Engineer: The target is the Xcc1710-like domain-containing protein, with this sequence: MPLNQEHPDYTYALRAADGRHAKVNEQILQQSFILMPDELVEHWPVPSLGQLQPAHMDAVLALNPAVILLGTGERQQFPSTDVLAACLTRGIGLEAMTNAAAARTYNVLASEGRRVALAMIVGG

The starting minibinder is: GEEERSEDEREFDRMFREKQRNQQREGRQLLANNPDDPAALAQFGKDSAELYEKKLEEFLARRRQ

Backbone model:
Amino acid sequence: MPLNQEHPDYTYALRAADGRHAKVNEQILQQSFILMPDELVEHWPVPSLGQLQPAHMDAVLALNPAVILLGTGERQQFPSTDVLAACLTRGIGLEAMTNAAAARTYNVLASEGRRVALAMIVGG
Amino acid sequence: GEEERSEDEREFDRMFREKQRNQQREGRQLLANNPDDPAALAQFGKDSAELYEKKLEEFLARRRQ
């Protein structure tokens, strides 16, 4: 058997993502979620970017991330200034991007041992 | 090869960390200096995301070769 103990130090890989679906390991998610390398929160009550409020970021920030990736669906969209401010006042950066870009970024950062939180909007 | 791919990922990670640190510093300064100017923060957010998109596209383009 393999003796290489340098396997990924994280549990959850994001295998595919678009605006309607994401595949986390073998699990298909069709609703918005929060993902950290070692924790999956399957239900984030943000069905669309237009409904995203600063308070929704509380669940993300409670995971104590070093950085937040916001997946905004099939195209890059920008959250309200209130949402961005909620993260920055806590010293945490937020980057908005397509879900496909977020999946690629998340996997790279997780493989490098970063405490990345991916908040992905799916379905809307 | 595989070694080059790993090095590319480490370089991307370093770029991302530097960009994130700059965003955090500059964003907090904007909030402190312009608490009643939401347009400034909005433009900052858009500029930050557009810069990242360019960096990601550059990274992905290298991997296609």
């Amino acid at each position: 058997m393999p003796l290489n103990q340098e396997h990924p130090d994280y549990t959850y890989a994001l295998r595919a993502a678009d605006g309607r679906h994401a595949k986390v390991n073998e699990q298909i998610l069709q609703q918005s979620f929060i993902l950290m390398p070692d924790e999956l929160v399957e239900h984030w009550p943000v069905p669309s970017l237009g409904q995203l409020q600063p308070a929704h970021m509380d669940a993300v920030l409670a995971l104590n991330p070093a950085v937040i990736l916001l997946g905004t669906g099939e195209r890059q969209q920008f959250p309200s200034t209130d949402v961005l401010a909620a993260c920055l006042t806590r010293g945490i950066g937020l980057e908005a991007m397509t879900n496909a870009a977020a999946a690629r970024t998340y996997n790279v950062l997780a493989s490098e041992g970063r405490r990345v939180a991916l908040a992905m909007i799916v379905g809307g | 090869g595989e070694e080059e791919r790993s090095e590319d990922e480490r370089e991307f990670d370093r770029m991302f960390r530097e960009k994130q640190r700059n965003q955090q510093r500059e964003g907090r300064q904007l909030l402190a200096n312009n608490p009643d100017d939401p347009a400034a923060l909005a433009q900052f957010g858009k500029d930050s995301a557009e810069l990242y998109e360019k960096k990601l596209e550059e990274f992905l383009a290298r991997r296609r070769q």

Analyst: Every structure and outcome here is a computational prediction, and none comes from an assay.

Engineer: The first trial is N33E+G45Q. What do the binder's Asn33 and Gly45 touch, and what happens?

Analyst: The start has no reliable pose to read contacts from. The pair is predicted to improve binding greatly and becomes the working design. Gln45, in helix 2, rests against the target's Phe78, Pro79 and Leu84, while Glu33, in helix 1, makes no lasting contact. Giving position 45 a side chain probably helps seat the helix, though the swaps aren't separated.

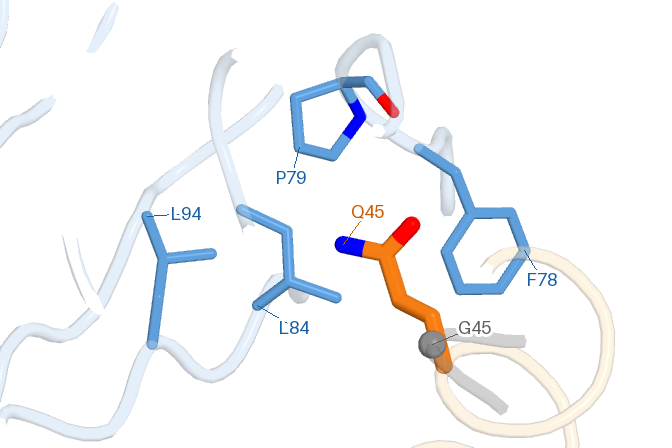
G45Q near the target's Phe78, Pro79 and Leu84, with the old residue gray, the new one orange and target residues blue. Each close-up shows one of several predicted models, with close polar atoms joined by dashes; some don't hold up in repeat predictions, and the text doesn't count them.

Engineer: What about E4R+F59W? Glu4 has no stable partner, and Phe59 lies against the target's Val108.

Analyst: Predicted binding is essentially unchanged, so the working design stays. Arg4 finds no partner either, and Trp59 meets the same valine, apparently gaining nothing from its larger ring.

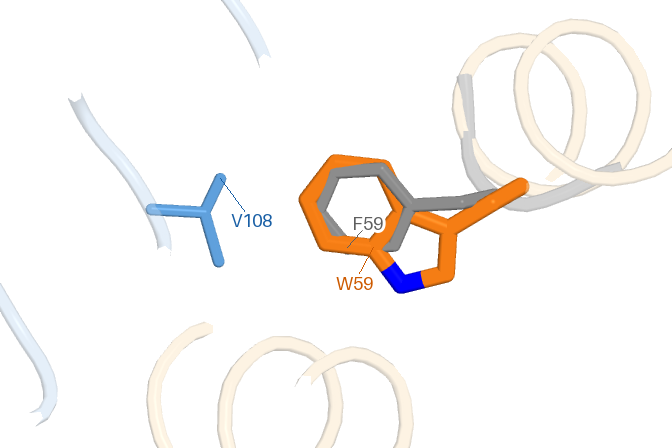
F59W beside the target's Val108.

Engineer: Next is F16I+Q23L+R28D, all in helix 1. On the target, Phe16 contacts Val67, Leu69, Glu95, Thr105 and Leu109; Gln23 hydrogen-bonds to Glu95 and the Leu94 backbone; Arg28 leans on Leu88.

Analyst: This underperforms badly in silico, leaving no trustworthy pose. Isoleucine may be too small to replace the ring in that mostly hydrophobic patch, but the other swaps could contribute.

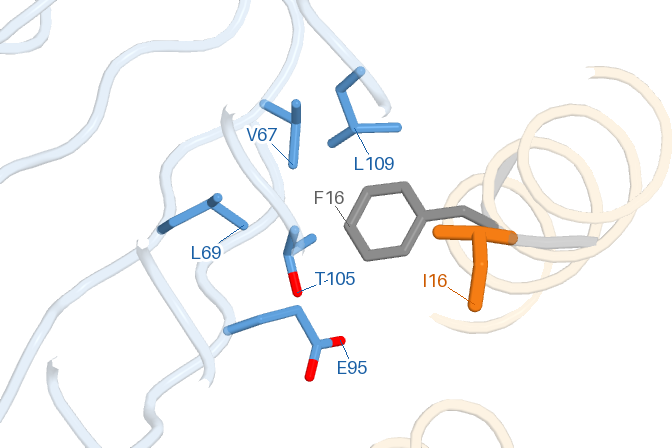
F16I laid onto the earlier pose, among the target's Val67, Leu69 and Leu109.

Engineer: And R17V+A49M+L60N? Arg17, Ala49 and Leu60 sit against the target's Arg114, Phe78 and Arg104, respectively.

Analyst: They are expected to hurt considerably. Val17 still touches Arg114, Asn60 hydrogen-bonds to Arg104, and Met49 spreads to the target's Gln76 and Ala96. The binder's Gln23 loses its bond to Glu95. Methionine may crowd a spot where alanine lets the helix lie close.

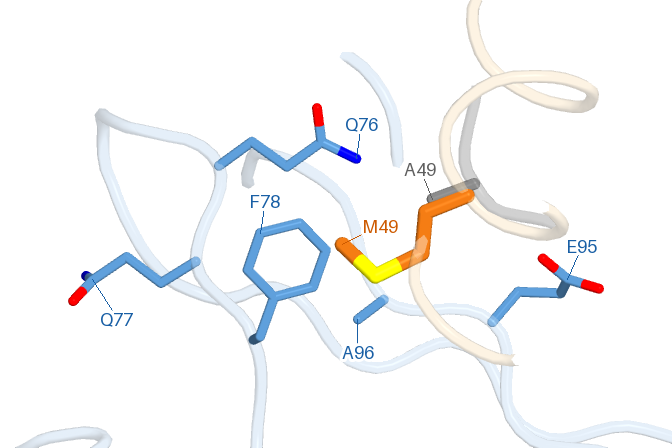
A49M with the target's Gln76, Phe78 and Ala96.

Engineer: How about E2I+F16M+L41V? Glu2 grazes the target's Leu3, Phe16 fills its patch, and Leu41 contacts the target's Thr81 and Leu84.

Analyst: The set is predicted to impair binding sharply. Ile2 has no steady partner, Met16 keeps only Leu109, and Val41 only Thr81. Despite new contacts elsewhere along helix 2, the lost hydrophobic packing likely dominates.

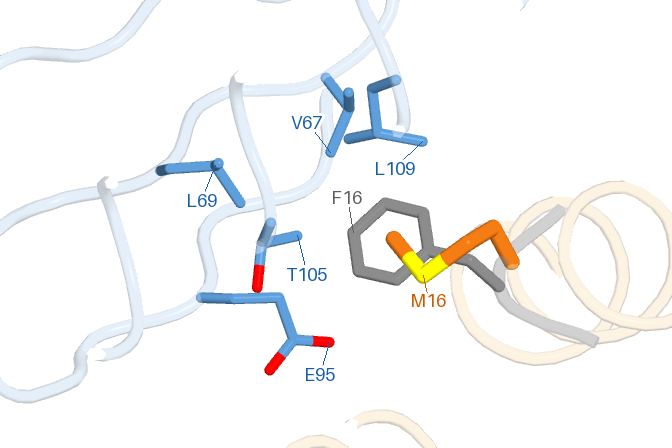
F16M near the target's Val67, Leu69 and Leu109.

Engineer: Take Q24V+R28Q+L60E. Gln24 hydrogen-bonds to the backbone of the target's Gly91, Arg28 leans on Leu88, and Leu60 on Arg104.

Analyst: This plainly outperforms in silico and becomes the working design. Val24 nestles against the target's Gly91 and Ile92, Gln28 hydrogen-bonds to the Leu88 backbone, and Glu60 forms a salt bridge with Arg104. The binder's Leu31 also reaches Leu88. Each new side chain suits its partner, so the credit can't be assigned.

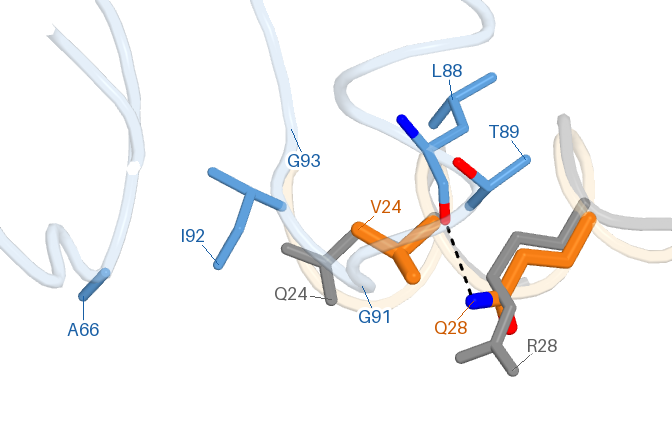
Q24V and R28Q by the target's Leu88, Gly91 and Ile92.

Engineer: What of F12M+F16S+E53N? Phe12 touches the target's Val108, Phe16 covers its patch, and Glu53 brushes the target's Gln76.

Analyst: Predicted binding suffers heavily. Met12 adds the target's Thr105 and Asn53 hydrogen-bonds to Gln76, but Ser16 retains only Leu109, and the binder's Tyr52 leaves Thr105. New polar contacts seemingly can't replace a buried ring.

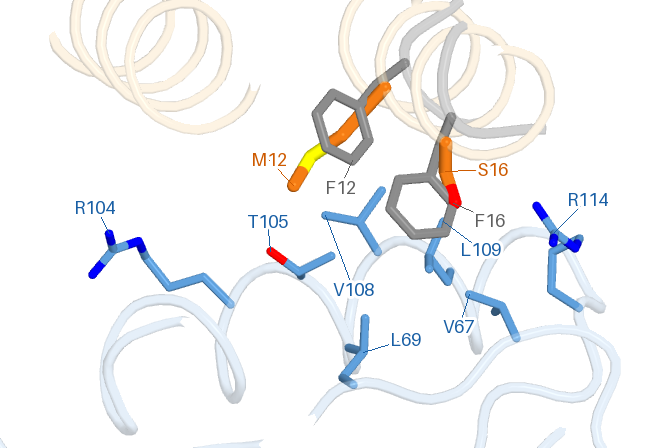
F16S and F12M near the target's Val67, Val108 and Leu109.

Engineer: Then E3R+F16T+Q20L. Glu3 has no fixed partner, Phe16 is as before, and Gln20 touches the target's Val67.

Analyst: These are expected to hurt severely, and no dependable pose emerges. Every replacement of Phe16 has accompanied a large drop, which implicates the ring, although it never changes alone.

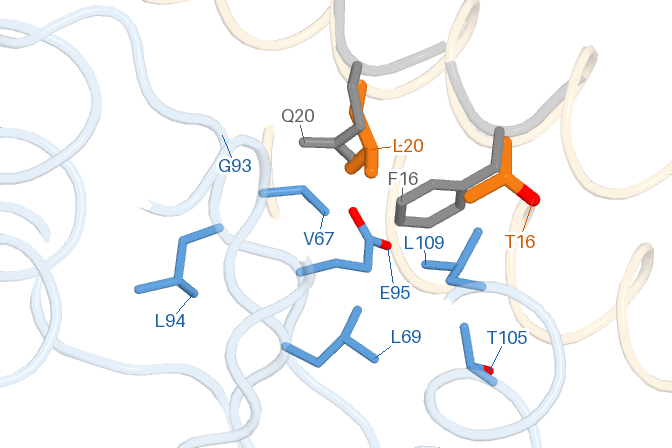
Q20L and F16T near the target's Val67, Leu69 and Glu95.

Engineer: How does R10M+D13G+Q28L fare? Arg10 skims the target's Glu112, Asp13 lies by Glu112 and salt-bridges to Arg114, and Gln28 bonds to the Leu88 backbone.

Analyst: It underperforms by a wide margin in silico, with no credible pose. Glycine can't form the salt bridge and tends to loosen helices, while leucine's side chain can't hydrogen-bond. Any of these could matter.

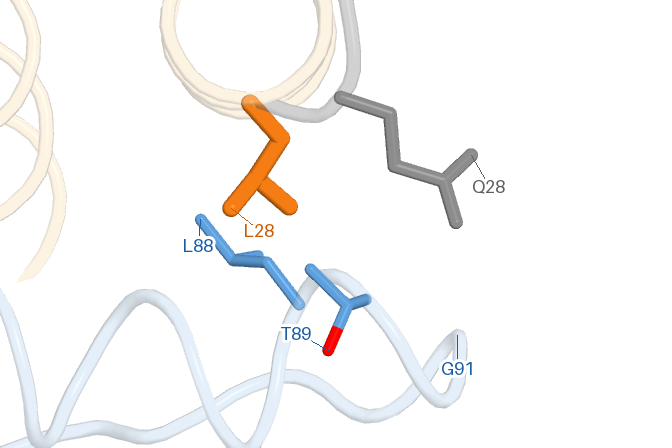
Q28L laid onto the earlier pose, beside the target's Leu88.

Engineer: Consider R10E+L41I+A49E. Arg10 is at the edge of Glu112, Leu41 on Thr81 and Leu84, and Ala49 on Phe78.

Analyst: The combination is predicted to impair binding substantially. Glu10 sits near the target's Glu112, and Glu49 near its Glu95, so repulsion probably outweighs Glu49's new hydrogen bond to the Ala96 backbone. Ile41 also loses Leu84, as valine did.

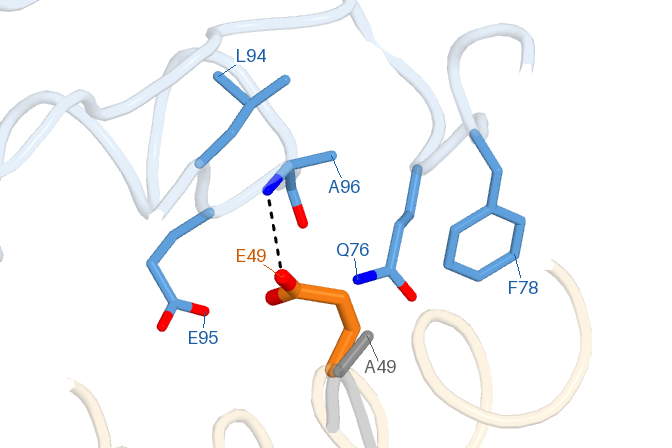
A49E with the target's Phe78, Glu95 and Ala96.

Engineer: What about V24Y+L41Y+Q45F? Val24 touches Gly91 and Ile92, Leu41 touches Thr81 and Leu84, and Gln45 touches Phe78, Pro79 and Leu84.

Analyst: It falls far behind in silico. Phe45 extends to the target's Leu94, Glu95 and Ala96, but Tyr24 loses Ile92, Tyr41 shifts to Leu88, and the binder's Asp13 loses its salt bridge. The bulky rings may push the helices out of position.

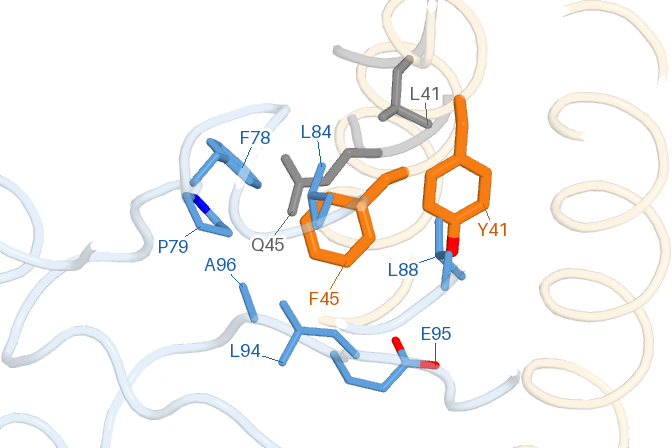
Q45F and L41Y near the target's Phe78, Leu84 and Leu88.

Engineer: Next, Q23N+D36G+P38K. Gln23 bonds to Glu95 and the Leu94 backbone, Asp36 in the binder's loop has no regular partner, and Pro38 grazes Thr81.

Analyst: This is expected to help clearly and becomes the working design. Lys38 forms a salt bridge with the target's Asp82, Gly36 stays clear, and Asn23 only brushes Leu88 and Glu95. The charge pair may contribute, or glycine may ease the turn; Gln23's hydrogen bonds appear dispensable.

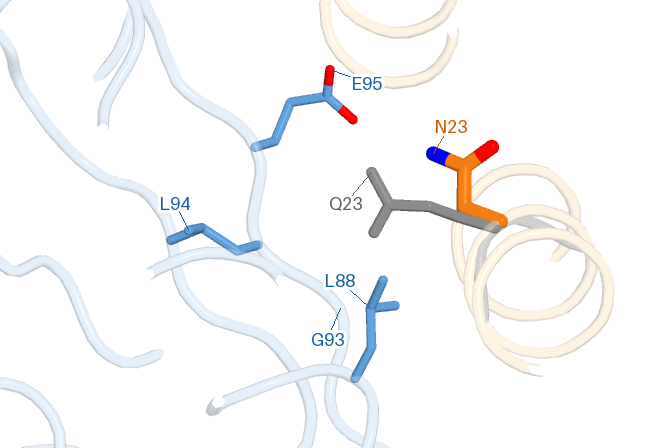
Q23N near the target's Leu88, Leu94 and Glu95.

Engineer: And D13L+V24W? Asp13 pairs with Arg114, and Val24 fits against Gly91 and Ile92.

Analyst: Together they are predicted to impair binding drastically, and the pose becomes unreliable. This echoes earlier trials that removed the aspartate or put a ring at 24; either swap could be responsible.

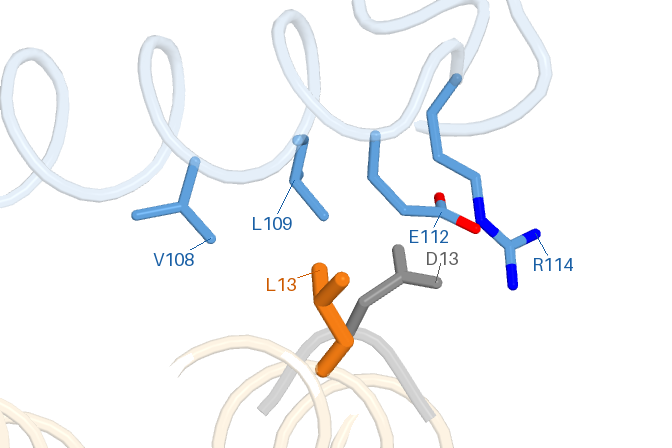
D13L near the target's Glu112 and Arg114.

Engineer: What about R17S+E60V? Arg17 lies against the like-charged Arg114, and Glu60 salt-bridges to Arg104.

Analyst: It performs about equally in silico and isn't kept. Ser17 hydrogen-bonds to Arg114, while Val60 touches Arg104 without the bridge. Relieved repulsion may offset that loss, or neither position matters much.

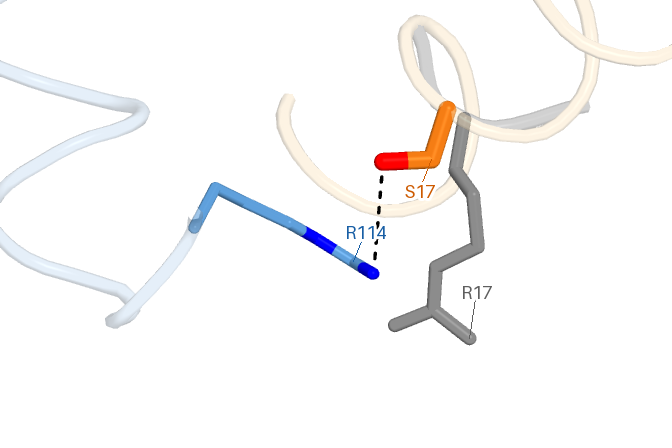
R17S beside the target's Arg114.

Engineer: How about R10N+A49T? Arg10 now rests on Glu112, and Ala49 on Phe78.

Analyst: The pair is expected to hurt, plainly but not drastically. Asn10 hardly reaches Glu112, Thr49 keeps Phe78, and the binder's Leu56 loses the target's Ala101. Losing a positive charge near glutamate, or enlarging position 49 again, could explain it.

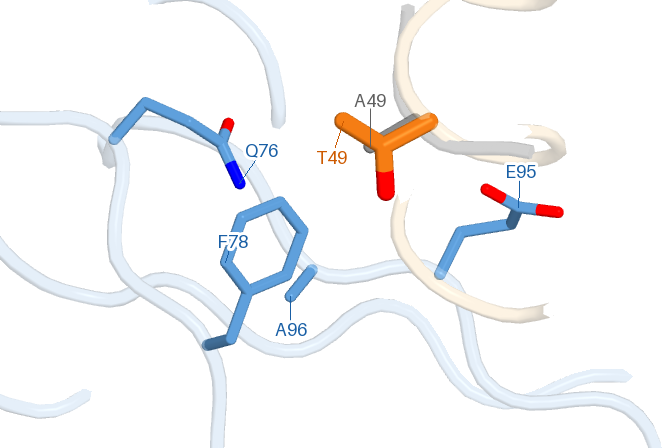
A49T near the target's Phe78 and Glu95.

Engineer: Take E9T+K38R+L56Y. Glu9 touches Val108 near the like-charged Glu112, Lys38 pairs with Asp82, and Leu56 contacts Ala101.

Analyst: Predicted binding holds level, so the working design stands. Thr9 hydrogen-bonds to Glu112 and Tyr56 to Arg104, but the binder's salt bridges at 38 and 60 disappear. Gains and losses may cancel, and neither bridge looks essential.

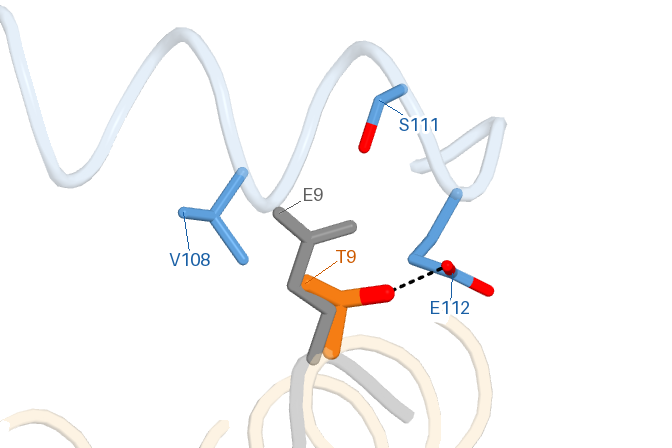
E9T with the target's Val108 and Glu112.

Engineer: And S6Q+E9K+K46R? Ser6 has no lasting contact, Glu9 sits by Val108 and Glu112, and Lys46 lies on Phe78.

Analyst: The trio is predicted to improve binding clearly and is kept. Lys9 lies against Val108 and Glu112, Gln6 skims Glu112, and Arg46 stays on Phe78. A positive charge beside Glu112 plausibly helps, though no salt bridge appears and the swap isn't isolated.

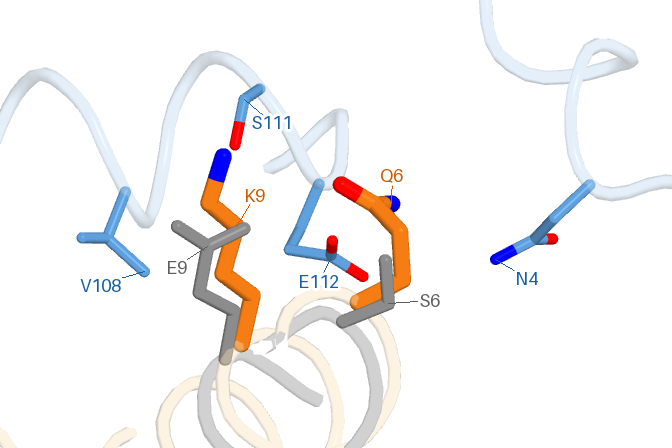
E9K and S6Q near the target's Val108 and Glu112.

Engineer: Which design is best overall?

Analyst: That one, which far outperforms the start in silico and has a confidently predicted interface. It carries N33E+G45Q, Q24V+R28Q+L60E, Q23N+D36G+P38K and S6Q+E9K+K46R: GEEERQEDKREFDRMFREKQRNNVREGQQLLAENPGDKAALAQFQRDSAELYEKKLEEFEARRRQ

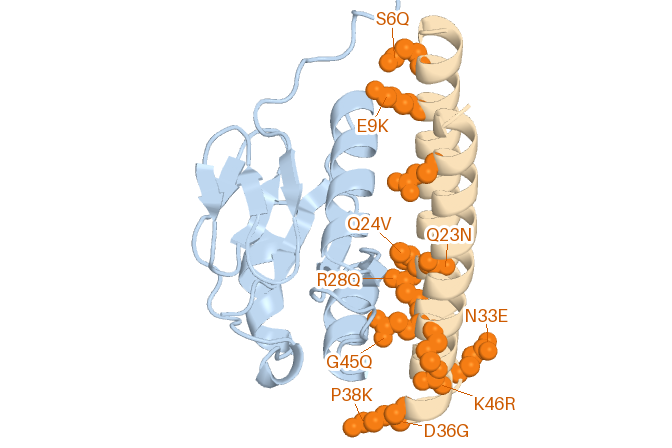
The final complex, with the target pale blue, the binder pale orange and side chains that differ from the start as orange spheres.

Engineer: So what does this target want from a binder?

Analyst: The predictions favor a hydrophobic core with well-matched polar edges, though grouped swaps make each preference an inference. In helix 1, they favor Phe16 on the target's Val67, Leu69 and Leu109, with Phe12 alongside, a compact Val24 against Ile92, and Gln28 bonding to the Leu88 backbone. Asp13 pairs with the target's Arg114, and positive residues at 9 and 10 suit its Glu112.

In helix 2, they favor Leu41 reaching the target's Leu84, with Gln45 and a small Ala49 against its Phe78. The binder's Tyr52 contacts Met97 and Thr105, while its Lys19, Gln20 and Ser48 give Glu95 polar partners. Binder positions 38, 56, 59 and 60 seem more forgiving.

The predictions disfavor replacing Phe16, Asp13 or Leu41, putting rings at 24, enlarging 49, and adding acids beside the target's Glu95 or Glu112.